Side-chain edits in a minibinder against the putative hydrolase DLM86_02200

The target is DLM86_02200, a putative metal-dependent hydrolase from bacteria. Its site combines a cluster of histidines on helices with loops bearing aromatic and charged side chains. The binder is a helical miniprotein of 79 residues.

Target sequence: MDERRYPIGKFVWEGDAPPSRRAAWIDDIAVLPDRLAAAVGGLDEDGLDTPYREGGWTVRQVVHHVADSHMQSYARFKLALTEDNPTIKPYAEGRWALLEDGFRAPVGVSLTLIGALHERWAILLRAMDDADFARTFVHPETGRTLRLDYTLGLYAWHGKHHTAHIASLRERAGL

Starting binder: MSLETISKDELRAMLADDEQRREVFRYLISLFRQVAERGGNVDPEIIQQIKDAFELYLNADQDGGFPASDAWDFIDRYQ

The two are predicted to dock like this:
């Protein structure tokens, strides 16, 4: 496994998500904005425009991607909570990262967005019961029916995963 | 597209384009399902070709999140 692409390893689903594990993942969601902001803290424009790996996104694009990705996931939670197994629309994350607001925008804009988004997300997650976490949506590219407890764990990991892309780059490159 | 006839360079070129990468991924998932339906009782060389294609997909994938987990599921399942 490439340590630069997977600095904390891949997401591991152990077959279930008991309440204590869900609580830990919700805490991960709640703290992500501060952790991501700390990971980019003090980087100048050159540092922000450094790819996290050869051929990879820049740090700037990673931050904006977290905003885009987590907006999508948050919306999917609300769809799955309000509709019966809805089919979501996937998005082209690579092409989104090349749009002006993903490629060039100041990271502060997305850090602010992530902060507000995750505050609302944590409020929603903490109000969900076992039946809510069993609700699903369909991802049309894979045909998978995805439970919200699985999706919670995946996005708790996803935030840490991208934070680690930035942190490991800074360590490797002396930034 | 046929996995048996596409060159590695051709596959990399397809994976570099977002729309084609998504099409390649959907094709690879269909092959995964066919292998699973046969209980993995498929020519090991074909299994290895599918694993190699998922590895190229993972190399092109900038995110590493979903749906990359399905690619890892195949690679890990059919070692």
């Amino acid at each position: 496994m490439d340590e630069r692409r997977y600095p904390i390893g891949k997401f591991v689903w152990e077959g279930d998500a008991p309440p204590s594990r869900r609580a830990a993942w919700i805490d991960d969601i709640a703290v992500l904005p501060d952790r991501l902001a700390a990971a980019v803290g003090g980087l100048d424009e050159d540092g922000l425009d450094t790819p996290y790996r050869e051929g990879g996104w820049t740090v700037r694009q990673v931050v904006h991607h977290v905003a885009d990705s987590h907006m999508q996931s948050y919306a999917r939670f609300k769809l799955a909570l309000t509709e019966d197994n809805p089919t979501i629309k996937p998005y082209a994350e690579g092409r989104w990262a090349l749009l002006e607001d993903g490629f060039r925008a100041p990271v502060g804009v997305s850090l602010t967005l992530i902060g507000a988004l995750h505050e609302r997300w944590a409020i929603l997650l903490r109000a969900m019961d076992d039946a809510d976490f069993a609700r699903t949506f369909v991802h049309p590219e894979t045909g998978r029916t995805l439970r919200l407890d699985y999706t919670l764990g995946l996005y708790a990991w996803h935030g840490k995963h991208h934070t680690a892309h930035i942190a490991s780059l800074r360590e490797r490159a002396g930034l | 597209m046929s996995l048996e006839t596409i060159s590695k360079d051709e596959l990399r070129a397809m994976l570099a384009d977002d729309e084609q990468r998504r099409e390649v991924f959907r094709y690879l998932i269909s092959l995964f399902r066919q292998v699973a339906e046969r209980g993995g009782n498929v020519d090991p060389e074909i299994i290895q070709q599918i694993k190699d294609a998922f590895e190229l997909y993972l190399n092109a994938d900038q995110d590493g999140g979903f749906p990359a987990s399905d690619a890892w599921d195949f690679i890990d399942r059919y070692q």

All structures and outcomes here are computed, and none has been confirmed by experiment. Each mutant is compared with the parent sequence, the best binder up to that point, and its edits are carried forward only where stated.

1. The first mutant changes I to T at position 29, Q to I at 62 and D to M at 63. Binder I29 grazes target T142. In the binder's loop, Q62 hydrogen-bonds to the target backbone at G55 and W57, and D63 to target H65, H158 and H162. The combination is predicted to diminish binding greatly. No reliable complex emerges. Losing the loop's polar groups is a plausible cause, though the edits cannot be separated.

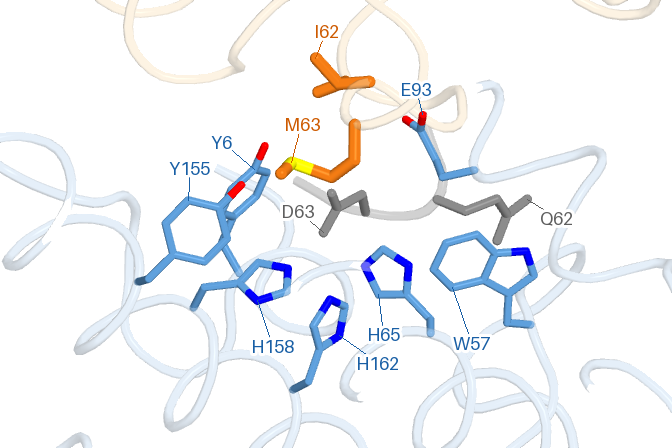
Q to I at 62 and D to M at 63, overlaid on the parent's pose near target W57, H65, H158 and H162, with old side chains gray, new ones orange and target residues blue. The close-ups each come from a single predicted structure, whose polar contacts are dashed; the text goes by what most predictions agree on, which may be fewer bonds.

2. Next come Q to N at position 62, G to S at 64 and F to Y at 66. Binder Q62 rests on target G56 and W57, G64 brushes target Y6, W157 and H161, and F66 lies against target H139, T142, R144, L146 and L154. The set is computed to be highly unfavorable. The binder cannot be placed with confidence, so no contacts are available to explain the loss.

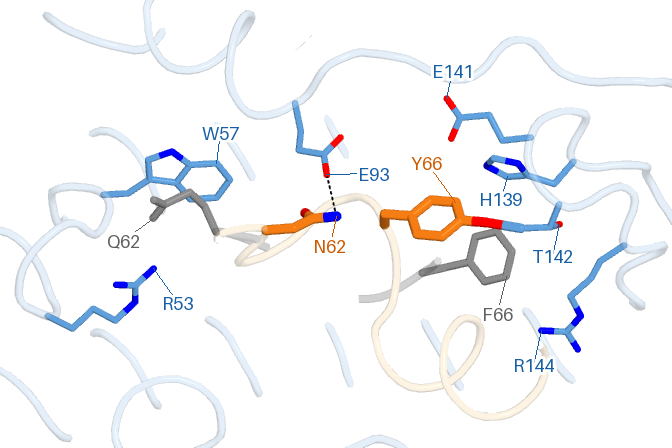
F to Y at 66 and Q to N at 62, with target R53, W57, H139, T142 and R144.

3. A single edit, G to N at position 65, replaces a loop glycine in light contact with target W157 and H158. It is predicted to diminish binding. The resulting pose is uncertain, but the position may need glycine's small size or backbone freedom.

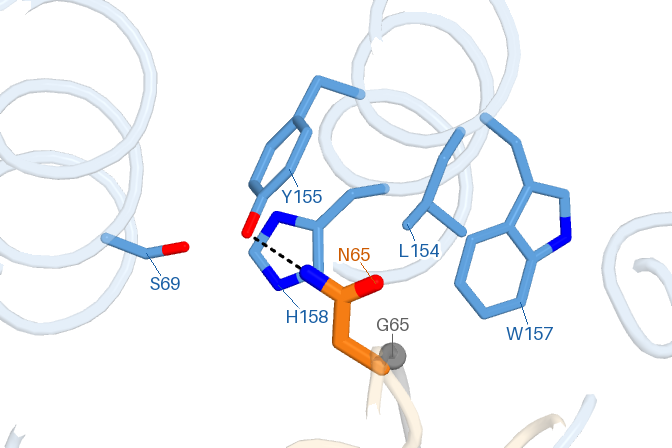
G to N at 65, beside target L154, W157 and H158.

4. This mutant combines A to E at position 36, N to E at 59 and F to Y at 66. Binder A36 has no steady partner, N59 hydrogen-bonds to target R5 and R53, and F66 occupies the patch around target T142 and L146. The edits are predicted to boost binding and enter the parent sequence. Binder Y66 retains most of the ring's packing and adds a hydrogen bond to target T142, E59 bonds through its backbone to target R5, and E36 remains unpaired. The tyrosine hydroxyl may suit this partly polar patch, but no edit can be credited alone.

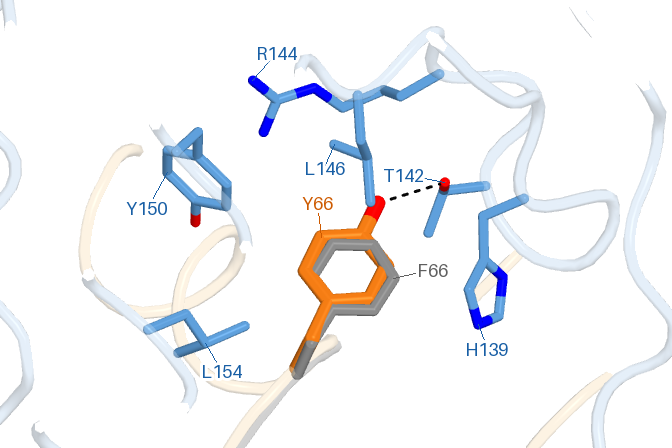
F to Y at 66, among target H139, T142, R144, L146, Y150 and L154.

5. The edit I to A at position 29 shortens a side chain of the binder's second helix that only skims target T142. It is computed to be strongly favorable and is carried forward. Binder A29 lightly touches target E141 and T142. Elsewhere, binder F25 gains packing against target E141, and binder E36 forms a salt bridge with target R144, although the binder's loop loses some hydrogen bonds. The smaller side chain probably lets the helix settle better against the target.

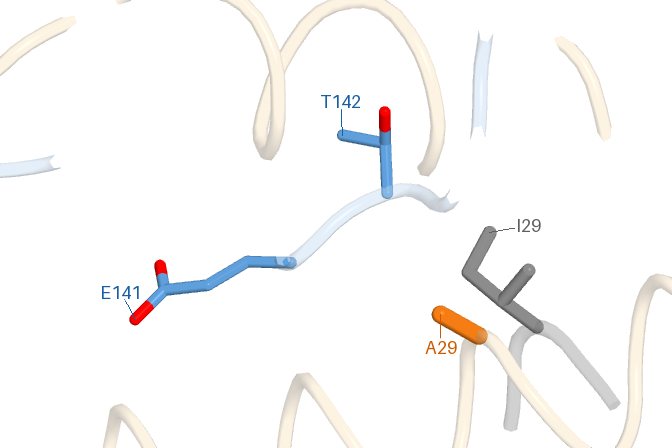
I to A at 29, facing target E141 and T142.

6. With Q to E at position 62, an acid replaces the amide that lies against target G56 and W57 and bonds to the latter's backbone. The change is computed to be unfavorable. Binder E62 keeps those contacts and adds a hydrogen bond to target Y52 and a salt bridge to target R53, but binder E59 loses contacts with target R5 and R53. The new pairing may not repay this disturbance and the cost of stripping water from a charge.

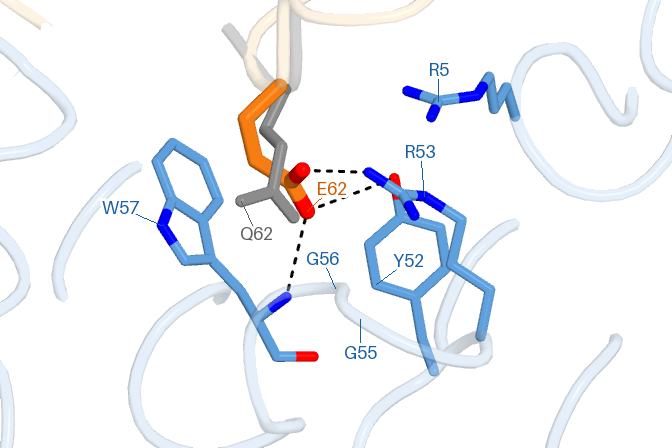
Q to E at 62, with target R5, Y52, R53 and W57.

7. The edit Q to Y at position 62 replaces the same glutamine, again at target G56 and W57. This is predicted to diminish binding. The ring meets target W57, E93 and G94 without the backbone hydrogen bond, and binder D63 loses its bond to target H65 while gaining target R5 and Y52. The bulkier residue appears to rearrange the loop.

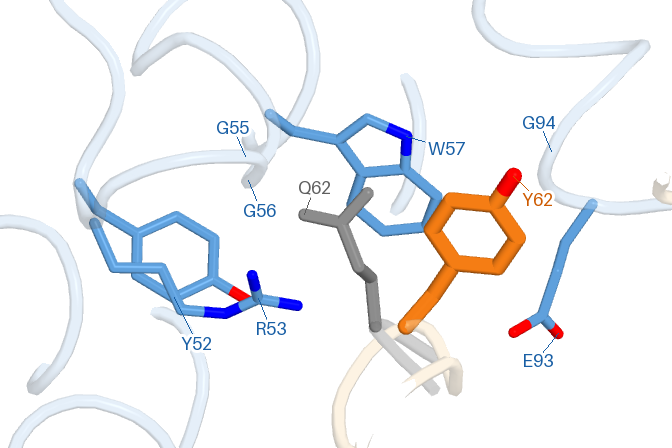
Q to Y at 62, near target G56, W57, E93 and G94.

8. Here G to L at position 64 enlarges a residue in glancing contact with target L154, W157, H158 and H161. The mutant is computed to be very unfavorable. Leucine packs against target Y6, W157 and H161, but the backbone of binder D63 loses its hydrogen bond to target H162. The added packing probably comes at the expense of a loop shape that glycine permits.

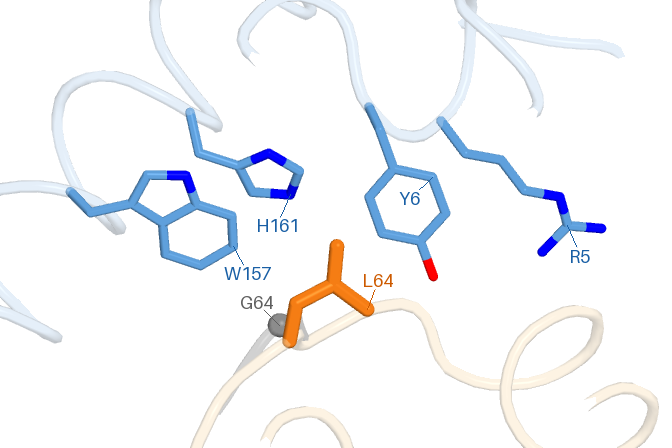
G to L at 64, with target R5, Y6, W157 and H161.

9. The binder's fourth helix receives A to L at position 68 and D to N at 70. The alanine just reaches target Y6, while the aspartate touches target T142 and forms a salt bridge with target R144. Together the edits are predicted to diminish binding sharply. Binder L68 presses on target Y6, and binder N70 retains only faint contacts. Crowding by leucine, a salt bridge lost without compensation, or both may be responsible.

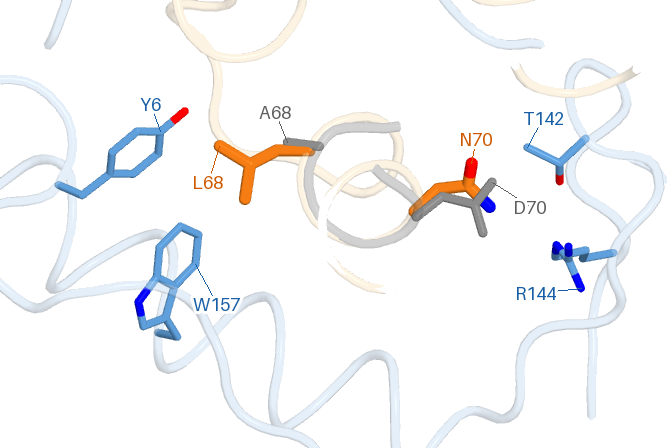
A to L at 68 and D to N at 70, with target Y6, T142, R144 and W157.

10. This mutant carries R to H at position 22, F to K at 25 and D to G at 63. Binder R22 pairs with target E141, F25 covers target E141 and T142, and D63 bonds to the target's histidine cluster. The result is computed to be strongly unfavorable. Binder H22 contacts target A92 instead, K25 turns to target Y91 and E93, and G63 reaches the histidines through its backbone alone. These contacts seem poor substitutes for the aspartate side chain and the earlier hold on target E141.

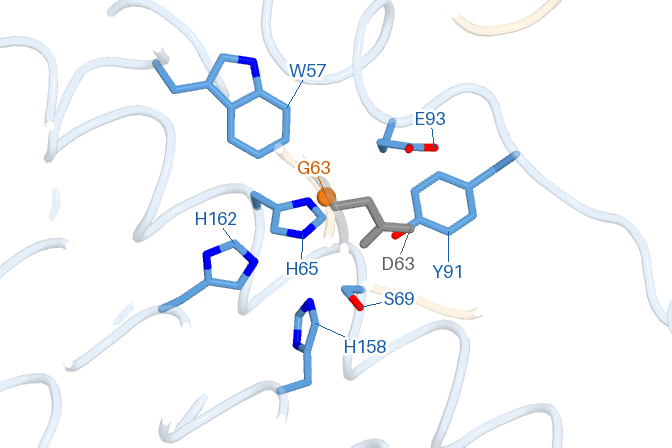
D to G at 63, near target H65, E93, H158 and H162.

11. The edits are F to E at position 32 and E to D at 36. The phenylalanine grazes target R144, and the glutamate forms a salt bridge with it. The pair is predicted to diminish binding greatly. Neither new residue keeps a steady contact, and binder D18 releases target G94 and R95. Aspartate may be too short for the bridge, while replacing the ring with a charge may unsettle the helix.

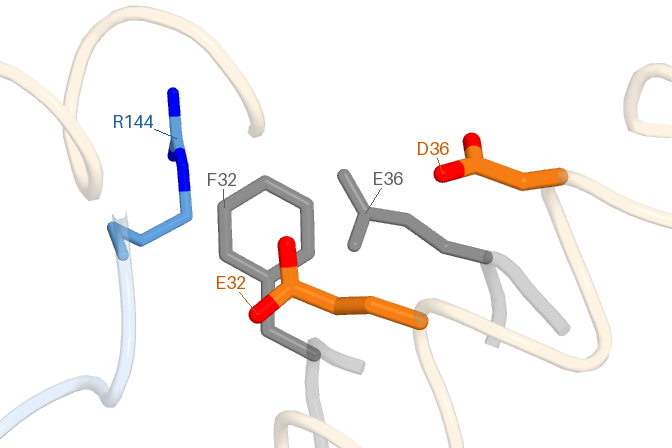
F to E at 32 and E to D at 36, with target R144.

12. Next are R to N at position 21 and F to H at 25. Binder R21 forms a salt bridge with target E93, and binder F25 rests on target E141 and T142. This mutant is computed to be highly unfavorable. The asparagine finds no stable partner, and the histidine packs only against target T142. Losing the charge pair, the hydrophobic ring or both could loosen this helix's hold.

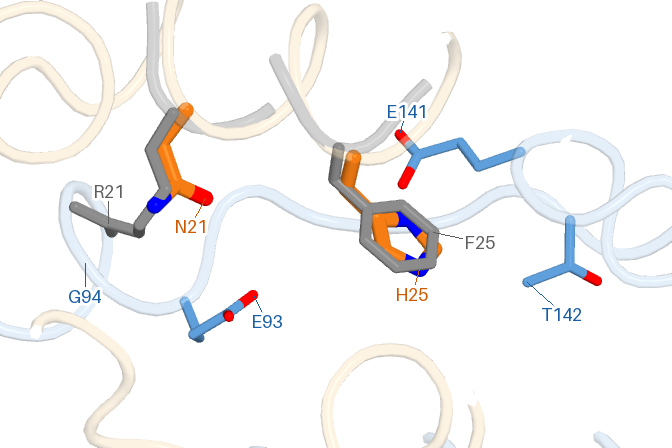
R to N at 21 and F to H at 25, with target E93, G94, E141 and T142.

13. This mutant has E to D at position 19, R to N at 22 and Q to L at 62. Binder E19 makes no lasting contact, R22 pairs with target E141, and Q62 bonds to the backbone of target W57. The edits are predicted to diminish binding severely. No dependable pose results. Asparagine lacks the charge for the salt bridge and leucine's side chain cannot hydrogen-bond, so either may contribute.

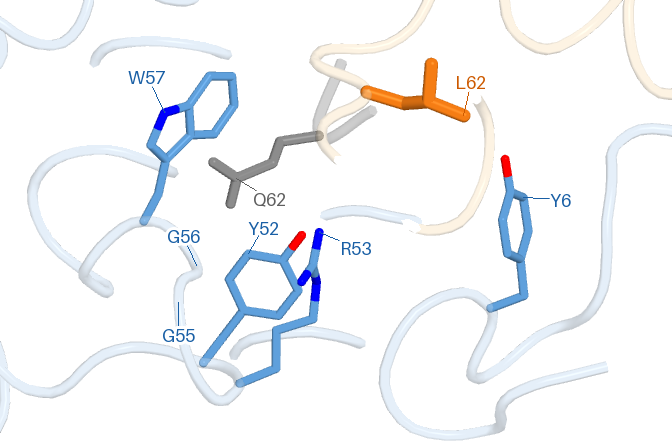
Q to L at 62, overlaid on the parent's pose beside target Y52, R53, G56 and W57.

14. The edits here are R to K at position 33, D to T at 61 and W to H at 72. Binder R33 bonds to the backbone of target T142, D61 sits near the like charge of target E93, and W72 lies against target M1, Y6 and K10. The combination is computed to be very unfavorable. Binder K33 loses contact, T61 gains a backbone bond to target R53, and H72 keeps tryptophan's partners with a smaller ring. Binder F25 and R26 also lose interactions with target E141, so a loosened second helix is one possible cause.

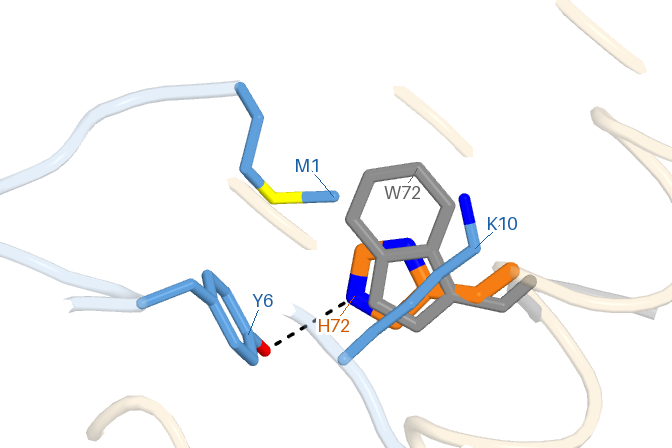
W to H at 72, against target M1, Y6 and K10.

15. This mutant changes R to K at position 22 and D to F at 70, residues that form salt bridges with target E141 and R144, respectively. It is predicted to boost binding, and both edits are kept. Binder K22 preserves its bridge and adds a hydrogen bond to the backbone of target Y91. Binder F70 packs against target T142 and R144, while binder D73 takes over the bridge to that arginine. Both charge pairings thus survive alongside added contacts, which may explain the joint gain.

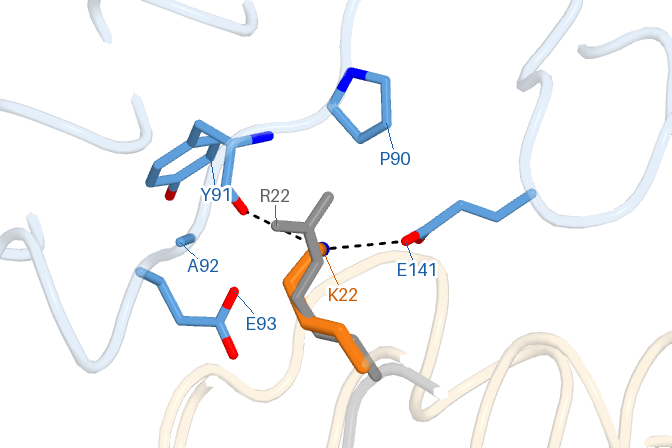
R to K at 22, with target P90, Y91, A92, E93 and E141.

Mutant 15 is the best design overall and is predicted to bind far better than the start, with a confidently modelled interface. It differs from the start in carrying K22, A29, E36, E59, Y66 and F70.

Final binder: MSLETISKDELRAMLADDEQRKEVFRYLASLFRQVEERGGNVDPEIIQQIKDAFELYLEADQDGGYPASFAWDFIDRYQ

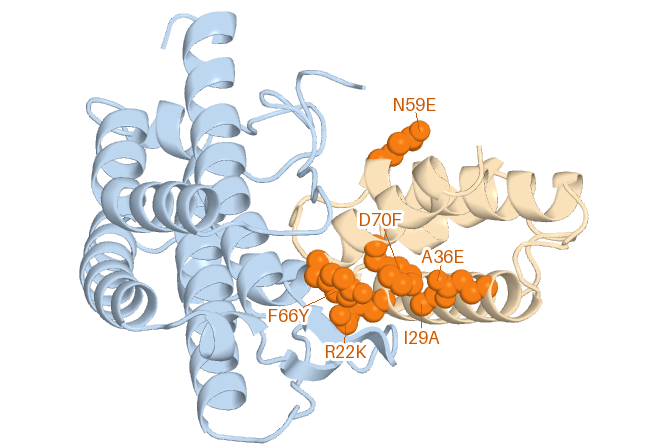
The whole final complex, with the target pale blue, the binder pale orange and side chains that differ from the start as orange spheres.

The predictions favor a binder loop with glutamine at 62 against target W57, aspartate at 63 among the target histidines, and glycines at 64 and 65. Facing target E141 and T142, they favor positive residues at binder positions 22 and 26, phenylalanine at 25 and a small alanine at 29. Around target R144, they favor aromatic rings at binder positions 66 and 70 and acids at 36 and 73. Binder W72 and D76 complete the interface near target Y6 and K10. Only the preferences at 29, 62, 64 and 65 rest on single edits, and the others come from grouped edits or modelled contacts. The changes to avoid are enlarging the loop glycines, replacing binder Q62 even when contacts are added, and removing a salt bridge with nothing to take its place.